# Minibinder variants against a Celerinatantimonas acyl-CoA thioester hydrolase

The target was an acyl-CoA thioester hydrolase from Celerinatantimonas.

Target sequence: MAQLTLRVYYEDTDAGGIVYHANHLKYMERGRTEMLRDLGYEQDVLMAEGLAFVASEVNIKYHHPARFNELLTVTTEIEKLRRVGILFHQSIHNQALKLIASADVMIASIDPNLMKPKVIPAKMKEVFQRAL

Starting binder sequence: MDELIEFALEVARFFADFQFPPNKKKPEYDFKFEEAREDGDTATLTLRVYRQGPDGPYDRSVYVRVVIKYSDDDNTYYVRYKLLDSDLDDS

Structure prediction before any mutation:
Amino acid sequence: MAQLTLRVYYEDTDAGGIVYHANHLKYMERGRTEMLRDLGYEQDVLMAEGLAFVASEVNIKYHHPARFNELLTVTTEIEKLRRVGILFHQSIHNQALKLIASADVMIASIDPNLMKPKVIPAKMKEVFQRAL
Amino acid sequence: MDELIEFALEVARFFADFQFPPNKKKPEYDFKFEEAREDGDTATLTLRVYRQGPDGPYDRSVYVRVVIKYSDDDNTYYVRYKLLDSDLDDS
């Protein structure tokens, strides 16, 4: 389980100070990026080595609006490992512990030059397995 | 419908970032609606997203399906975003 804390700025919100729904996806993407970094994986290095991670499906629930100046915590967990994919479960809470959004995010491992599935390297899979 | 379209565009841009490598300095996305349908509390959009550049269009498109449903039972929007790429569906 990994956590990322961020502040809602006006650039993220509509005129009423409510975060646009797509920005929750961006916050979750940052959460996954930082989780991989904490596990020792820089995605630009992986890209240069012929491995990239792309979202193939997102099932998101928007439970409660997030507002300007709230402090949000993105929680990221690996739920399941596949041969060419990672299923993440992610949630966003505000500083009052209100559940803002939750999602199941299917990430495909791909060869970015071919845009085709690529098997997750065995050593990487072992690292991900210990993070379960 | 306009809010649904805005959602779909934002999602399509999100998926397009993974399909069009960031090695271009001025990425521009364009889109075409392939399908838009509302049925009760459920709305479905299918979008074709492609990049246009000063050297002409890229030869690759991304197709995204967005299904939105509002549930009164838990006052929650349920949204499914799915990349329609058969190569990635084989995992």
């Amino acid at each position: 389980m990994a956590q990322l804390t961020l502040r809602v700025y006006y650039e993220d919100t509509d005129a009423g100070g409510i975060v646009y729904h797509a920005n929750h996806l961006k916050y979750m993407e940052r959460g996954r990026t930082e989780m991989l970094r904490d596990l020792g994986y820089e995605q630009d290095v992986l890209m240069a080595e012929g491995l990239a991670f792309v979202a193939s499906e997102v099932n998101i629930k928007y439970h409660h609006p997030a507002r300007f100046n709230e402090l949000l915590t993105v929680t990221t967990e690996i739920e399941k490992l596949r041969r060419v994919g990672i299923l993440f479960h992610q949630s966003i809470h505000n500083q009052a512990l209100k559940l803002i959004a939750s999602a199941d995010v299917m990430i495909a491992s791909i060869d970015p030059n071919l845009m085709k599935p690529k098997v997750i390297p065995a050593k990487m899979k072992e690292v991900f397995q210990r993070a379960l | 419908m306009d809010e649904l379209i805005e959602f779909a565009l934002e999602v399509a841009r999100f998926f397009a970032d993974f399909q069009f490598p960031p090695n271009k300095k001025k990425p521009e996305y364009d889109f075409k609606f392939e399908e838009a349908r509302e049925d009760g509390d459920t709305a479905t959009l299918t979008l074709r997203v492609y990049r246009q550049g000063p050297d002409g269009p890229y030869d690759r498109s991304v197709y995204v399906r967005v299904v939105i449903k509002y549930s009164d039972d838990d006052n929650t929007y349920y949204v499914r975003y799915k990349l329609l790429d058969s190569d990635l569906d084989d995992s």

All structures and binding outcomes here were predicted from modeled complexes rather than measured.

## The fourth strand and its surroundings

In round 1, the binder variant Phe15Leu/Arg60Met/Lys82Ile was predicted to bind more weakly than the parent sequence, at that point the starting design. Phe15, in the binder's first helix, had rested on target Val58. Third-strand Arg60 had met target Met115, and fourth-strand Lys82 had formed a salt bridge with target Glu57. The variant could not be placed reliably on the target, so its contacts offered no explanation.

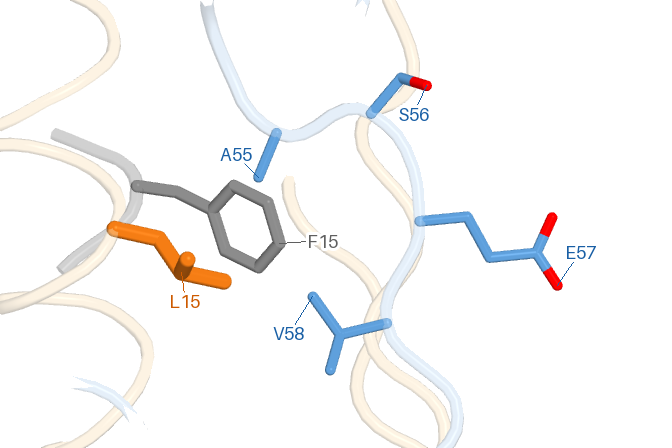
Phe15Leu near target Ala55, Ser56, Glu57 and Val58, with the old side chain in gray, the new one in orange and target residues in blue. Here and below, any dashes link polar atoms that lie close in one sampled model; only those that persist from model to model count as bonds in the text.

In round 2, Lys24Ser/Arg80Asn was beneficial for predicted binding. Loop position 24 made no lasting target contact with either side chain. On the fourth strand, Arg80's salt bridge to target Glu57 gave way to hydrogen bonds from Asn80 to both Glu57 and Asn59. A short amide may suit this polar pair, although Asn80 was not tested alone. This variant became the parent sequence.

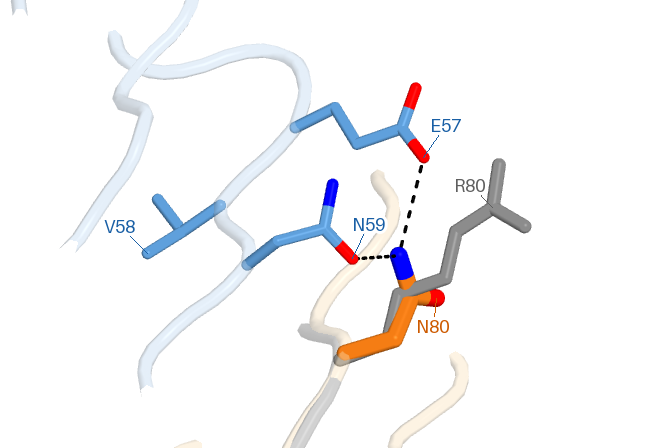
Arg80Asn beside target Glu57, Val58 and Asn59.

With Tyr81Phe/Asp89Gln in place in round 3, predicted binding stayed level. Fourth-strand Phe81 kept the backbone hydrogen bond and packing with target Val58 and also reached target Ile60, suggesting that the tyrosine hydroxyl was dispensable. Loop position 89 had no persistent partner before or after. The parent sequence was retained.

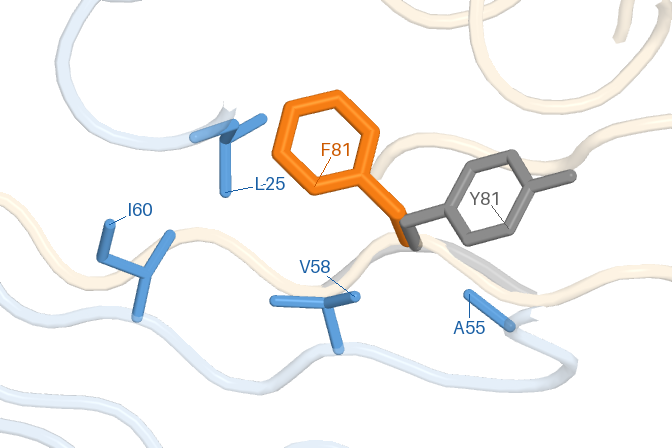
Tyr81Phe among target Leu25, Ala55, Val58 and Ile60.

## The first helix and the paired strands

Following Phe7Ile/Phe18Trp in round 4, the modeled complex was about equally stable. In the first helix, Ile7 kept Phe7's contact with target His21 but lost target Tyr62. The larger Trp18 stayed against target Glu29 and exchanged target Val54 for Ala55. These hydrophobic contacts seemed to be rearranged without net benefit, and neither replacement was kept.

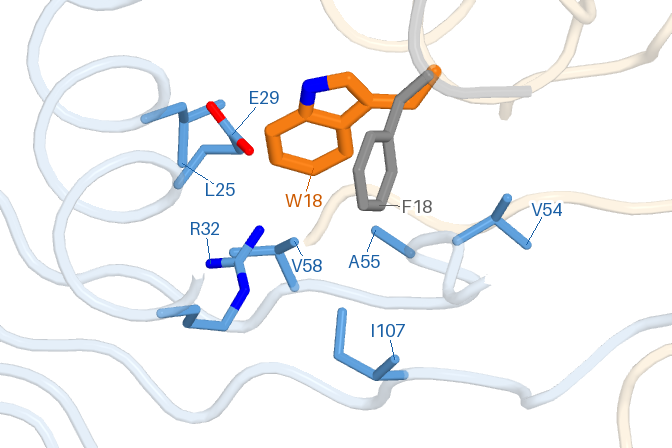
Phe18Trp near target Glu29, Val54 and Ala55.

Round 5 modified the binder through Arg60Ile/Tyr78Met, and its predicted affinity fell. Ile60 lost the contact with target Met115. On the fourth strand, Tyr78 had lain against target Lys61, whereas Met78 only grazed that lysine and target Ile60. A broad ring may cover the lysine's aliphatic stem better than a thin chain does, though either replacement could have been responsible. Both were dropped.

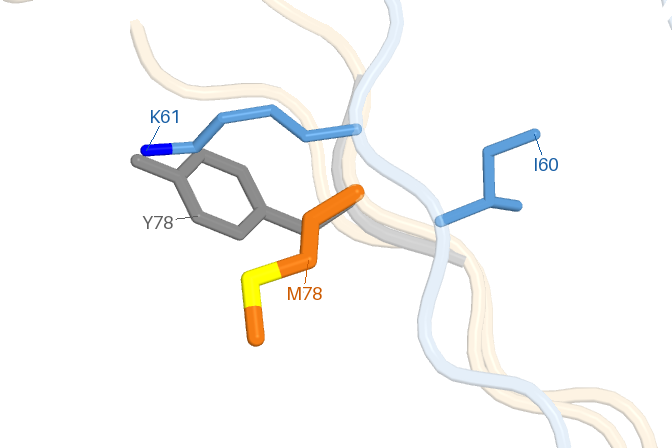
Tyr78Met beside target Ile60 and Lys61.

According to the structural model, Glu10Val/Thr76Leu/Tyr77Leu decreased binding in round 6 and was set aside. Helix residue Val10 still met target Ala22. On the fourth strand, Leu76 still met target Lys61 and His63, while Leu77 preserved the packing and backbone hydrogen bond with target Tyr62 and added target His21. These contacts did not explain the decline, though some were lost elsewhere, including binder Arg60's with target Met115.

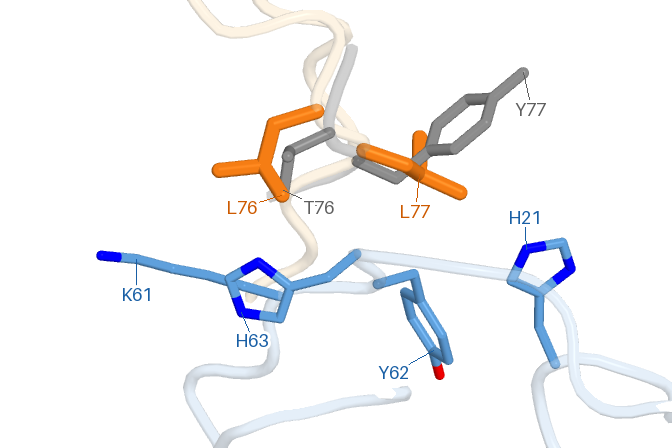
Tyr77Leu and Thr76Leu near target His21, Lys61, Tyr62 and His63.

The round 7 variant, Glu10Gln/Arg60Tyr/Asp87His, was predicted to bind about as well as the parent sequence. Gln10 only brushed target Tyr20 and Ala22, where Glu10 had sat against Ala22. Tyr60 maintained the contact with target Met115, as befits a ring beside methionine. In a binder loop, Asp87 had lightly touched target Lys116 and Pro117, and His87 skimmed only the proline. None was carried forward.

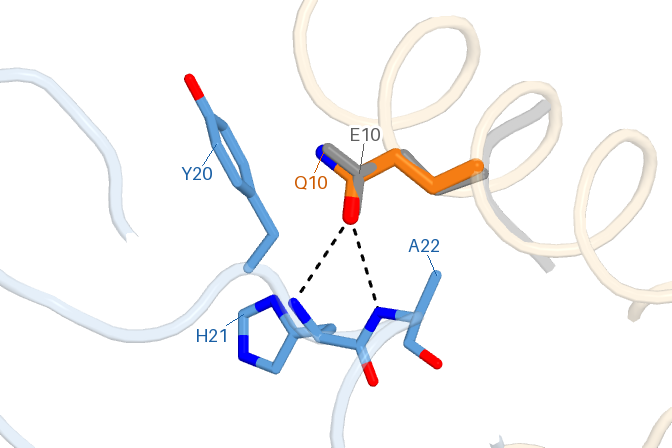
Glu10Gln near target Tyr20, His21 and Ala22.

In round 8, Tyr77Asp/Lys82Gly was very harmful to predicted binding and was discarded. Tyr77 had been paired with target Tyr62, and Lys82 had lain along target Glu57, but the variant yielded no dependable bound structure. Aspartate and glycine both favor strands poorly, so they may have undermined the strand that joined the binder to the target's sheet.

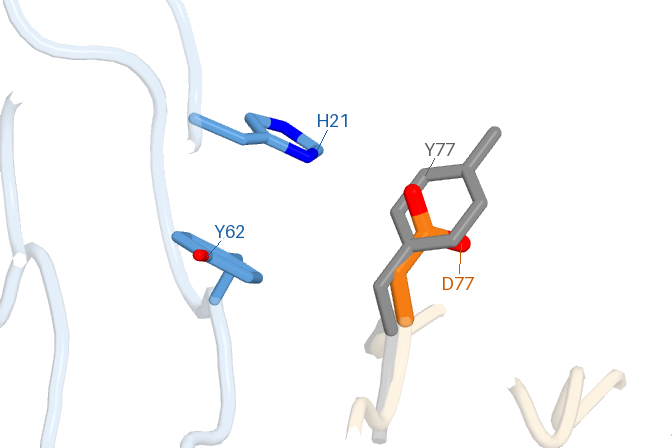
Tyr77Asp with target His21 and Tyr62.

With Phe14Gln/Asn80Phe in round 9, predicted binding fell. Phe14, in the first helix, had spanned target Leu25, Lys26 and Glu29, while Gln14 reached only Leu25. Phe80 lay against target Glu57 and Asn59 but could not make the asparagine's hydrogen bonds. Losing those bonds was a plausible cost, though it was not isolated. The parent sequence stood.

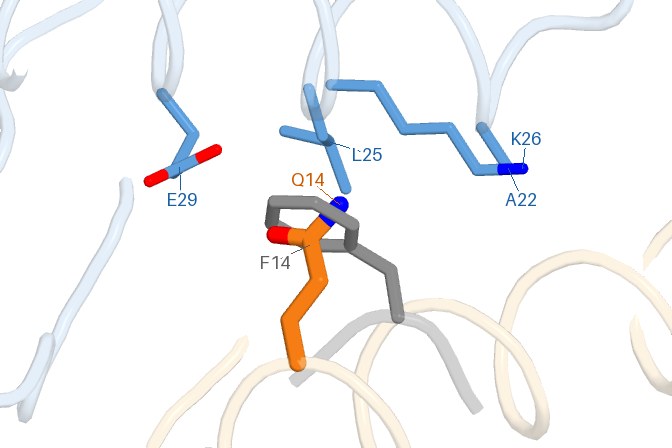
Phe14Gln facing target Ala22, Leu25, Lys26 and Glu29.

Following Phe7Asn/Val79Tyr in round 10, the complex was predicted to be about as stable as before. Asn7 lost target Tyr62 and scarcely reached target His21. Fourth-strand Tyr79 contacted both and kept its backbone hydrogen bond to target Ile60, though not Val79's packing there. Binder Tyr77 lost its backbone bond to Tyr62. The new ring may have compensated for the one removed, but the pair was not adopted.

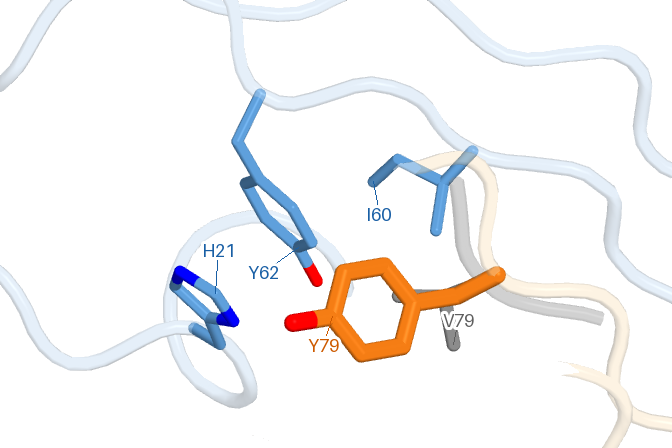
Val79Tyr among target His21, Ile60 and Tyr62.

In round 11 the binder received Phe14Ala/Tyr77Leu/Tyr81Phe, and its predicted affinity held steady. Ala14 retained only a faint contact with target Lys26. Leu77 again met target His21 and Tyr62, and Phe81 stayed on target Val58, both with their backbone bonds intact. Phe14's broad contact therefore appeared nonessential in this combination, and round 6's decline more likely involved Val10 or Leu76. The parent sequence was unchanged.

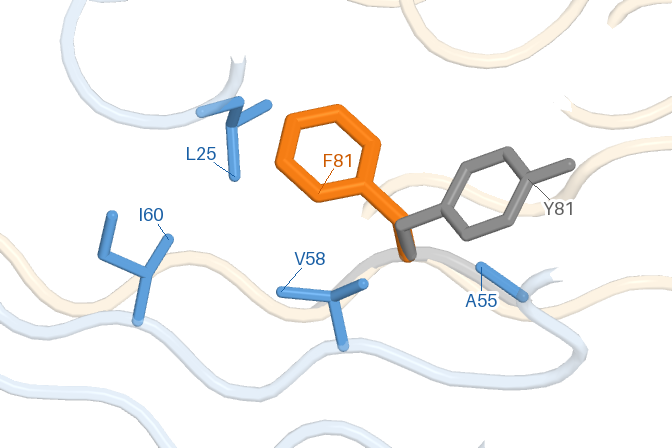
Tyr81Phe with target Leu25, Ala55, Val58 and Ile60.

The structural model indicated that Val11Leu/Tyr77Ala decreased binding in round 12. In the first helix, Val11 had met target Leu25, while Leu11 met target Ala22 instead. Ala77 remained in contact with target Tyr62, backbone bond included, but binder Phe7 lost its contact there. Thinner hydrophobic cover around Tyr62 or the shift at position 11 might account for the result. Neither replacement was kept.

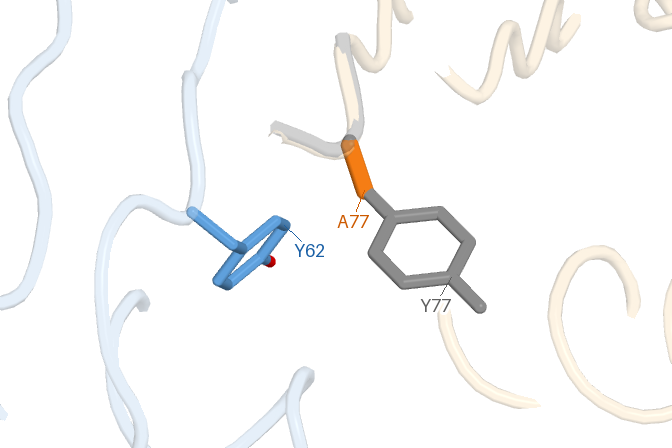
Tyr77Ala beside target Tyr62.

Set against the parent sequence, the Tyr77Ile/Lys82Asn variant of round 13 was a weaker predicted binder and was dropped. Ile77 kept both the backbone bond and the packing with target Tyr62, and Asn82 still touched target Glu57. The contacts left the result unexplained, although removing a positive charge beside the glutamate may have contributed.

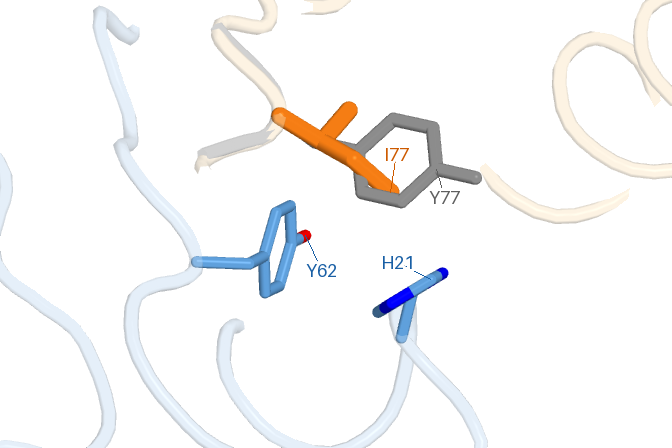
Tyr77Ile near target His21 and Tyr62.

In round 14, Phe14Tyr/Thr76Leu was harmful to predicted binding and was not retained. Tyr14 gained a hydrogen bond to the backbone of target Leu25 and stayed against Leu25 and Lys26, but lost Glu29. Leu76 kept threonine's partners, target Lys61 and His63. Leu76 had also featured in round 6's decline, hinting that small, strand-favoring threonine suited this polar spot better.

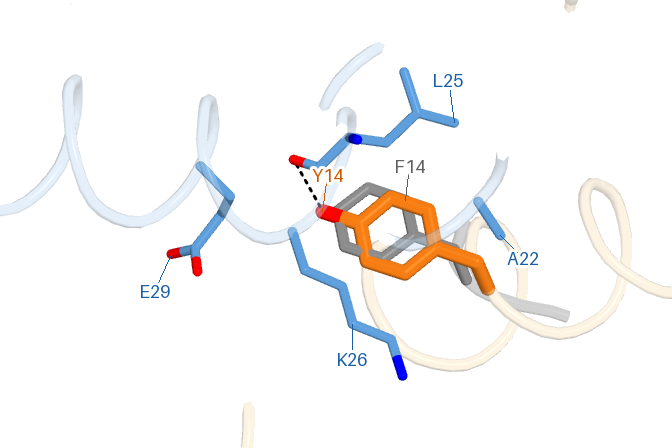
Phe14Tyr facing target Ala22, Leu25, Lys26 and Glu29.

With Phe7Leu/Asn75Leu/Tyr78Asp in round 15, predicted binding fell sharply. Leu7 held target His21 but lost target Tyr62, and fourth-strand Leu75 gave up asparagine's slight contact with target Tyr62 and His63. Asp78 stayed against target Lys61 and formed a salt bridge with it. Since position 7 had tolerated other replacements, suspicion fell on Leu75 or the loss of the Tyr78 ring, despite the new charge pair. All three were discarded.

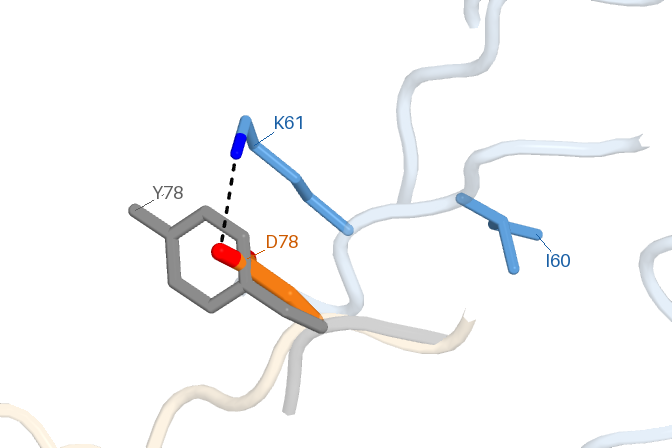
Tyr78Asp beside target Ile60 and Lys61.

## The loops and nearby contacts

Following Tyr58Phe/Arg60Tyr/Asp90Pro in round 16, the modeled complex was more stable. Binder loop position 58 had no regular target partner in either form. Tyr60 kept the contact with target Met115, and Pro90, near the binder's C-terminus, met target Met106 where Asp90 had made no lasting contact. Binder Phe20 also reached Met115, and binder Arg51 hydrogen-bonded to the backbone of target Pro112. Because Tyr60 had appeared in round 7 without a gain, the nonpolar proline was a plausible, unproven contributor. This variant became the parent sequence.

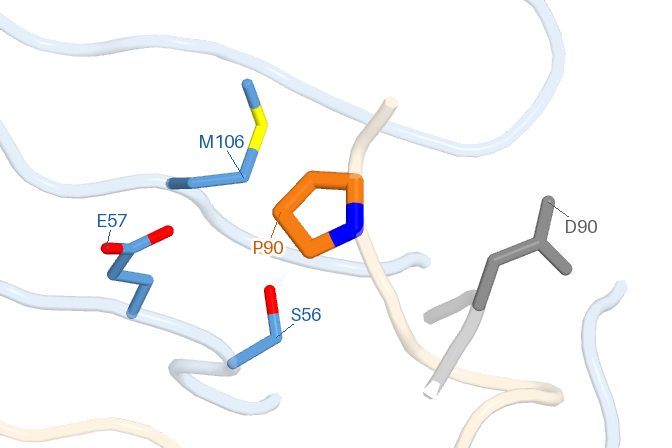
Asp90Pro near target Ser56, Glu57 and Met106, with the old binder laid onto the new pose.

Round 17 introduced Phe14Glu/Pro21Leu, and predicted affinity fell. Phe14 had covered target Leu25 and Lys26, whereas Glu14 met target Ala22 and formed a salt bridge with Lys26. Binder Val11 and Phe15 also lost Leu25, so the charge may have disturbed that hydrophobic patch. In the loop after the helix, Leu21 lost proline's contact with target Met47. The parent sequence stayed in place.

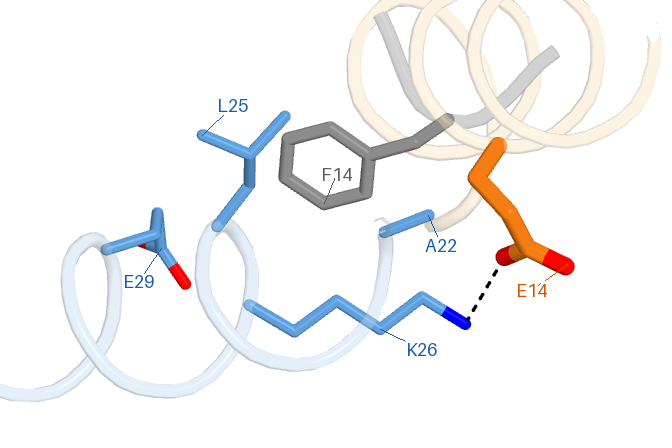
Phe14Glu facing target Ala22, Leu25, Lys26 and Glu29.

According to the structural model, Pro21Ser/Lys25Asn increased binding in round 18, and both replacements were kept. Ser21 also gave up the contact with target Met47, suggesting that this loss alone had not caused round 17's decline. Binder loop position 25 made no lasting contact before or after. Binder Phe18 moved from target Lys26 to Glu29, but the contacts did not explain the gain, which may have come from altered loop shape.

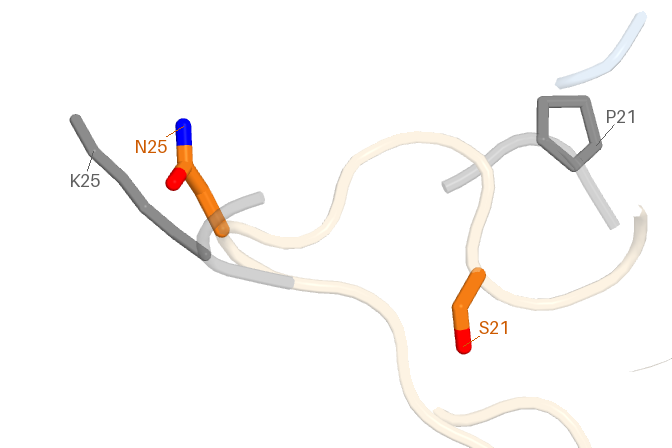
Pro21Ser and Lys25Asn, with the old binder laid onto the new pose and no target residue close enough to be drawn.

## The interface as a whole

The best design came from round 18 and carried Pro21Ser/Lys24Ser/Lys25Asn/Tyr58Phe/Arg60Tyr/Arg80Asn/Asp90Pro. It was predicted to bind far better than the starting design, with a confidently modeled interface.

Final binder sequence: MDELIEFALEVARFFADFQFSPNSNKPEYDFKFEEAREDGDTATLTLRVYRQGPDGPFDYSVYVRVVIKYSDDDNTYYVNYKLLDSDLDPS

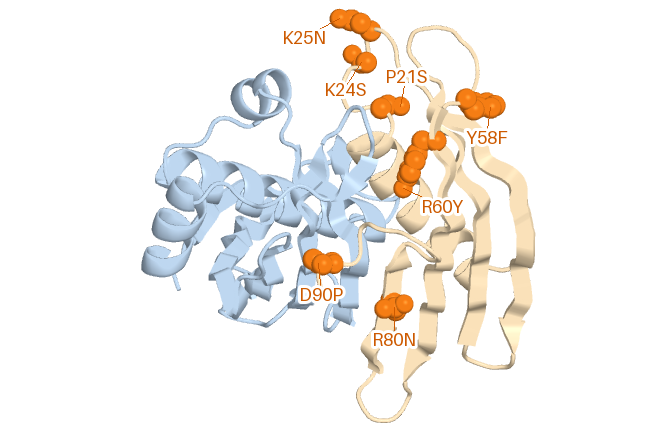
The whole final complex, with the target in pale blue, the binder in pale orange and the side chains that differ from the start as orange spheres.

The predictions favored a binder strand paired along the target's sheet, with binder residues 77, 79, 81 and 83 making backbone hydrogen bonds to target Tyr62, Ile60, Val58 and Ser56, respectively. Sizable hydrophobic side chains suited this row, with tyrosine or leucine at 77 and either tyrosine or phenylalanine at 81. On the strand's other face, the favored residues were Thr76 and Tyr78 against target Lys61, Asn80 bonding to target Glu57 and Asn59, and Lys82 beside Glu57.

On the binder's helix, the predictions favored hydrophobic Val11, Phe14 and Phe15 around target Leu25, although alanine at 14 was tolerated in one combination and positions 7 and 18 allowed some variation. At the periphery, the best design placed Phe20 and Tyr60 on target Met115, Leu88 on target Ile110, Lys116 and Pro117, and Pro90 on target Val84, Gly85 and Met106.

Every replacement was tested alongside others, so the cautions were inferences. The predictions disfavored variants with aspartate or glycine in the pairing strand, leucine at 76, a polar residue at 14, or the loss of Tyr78, Asn80 or Lys82. Variants that traded an aromatic ring for a salt bridge were predicted to bind more weakly both times.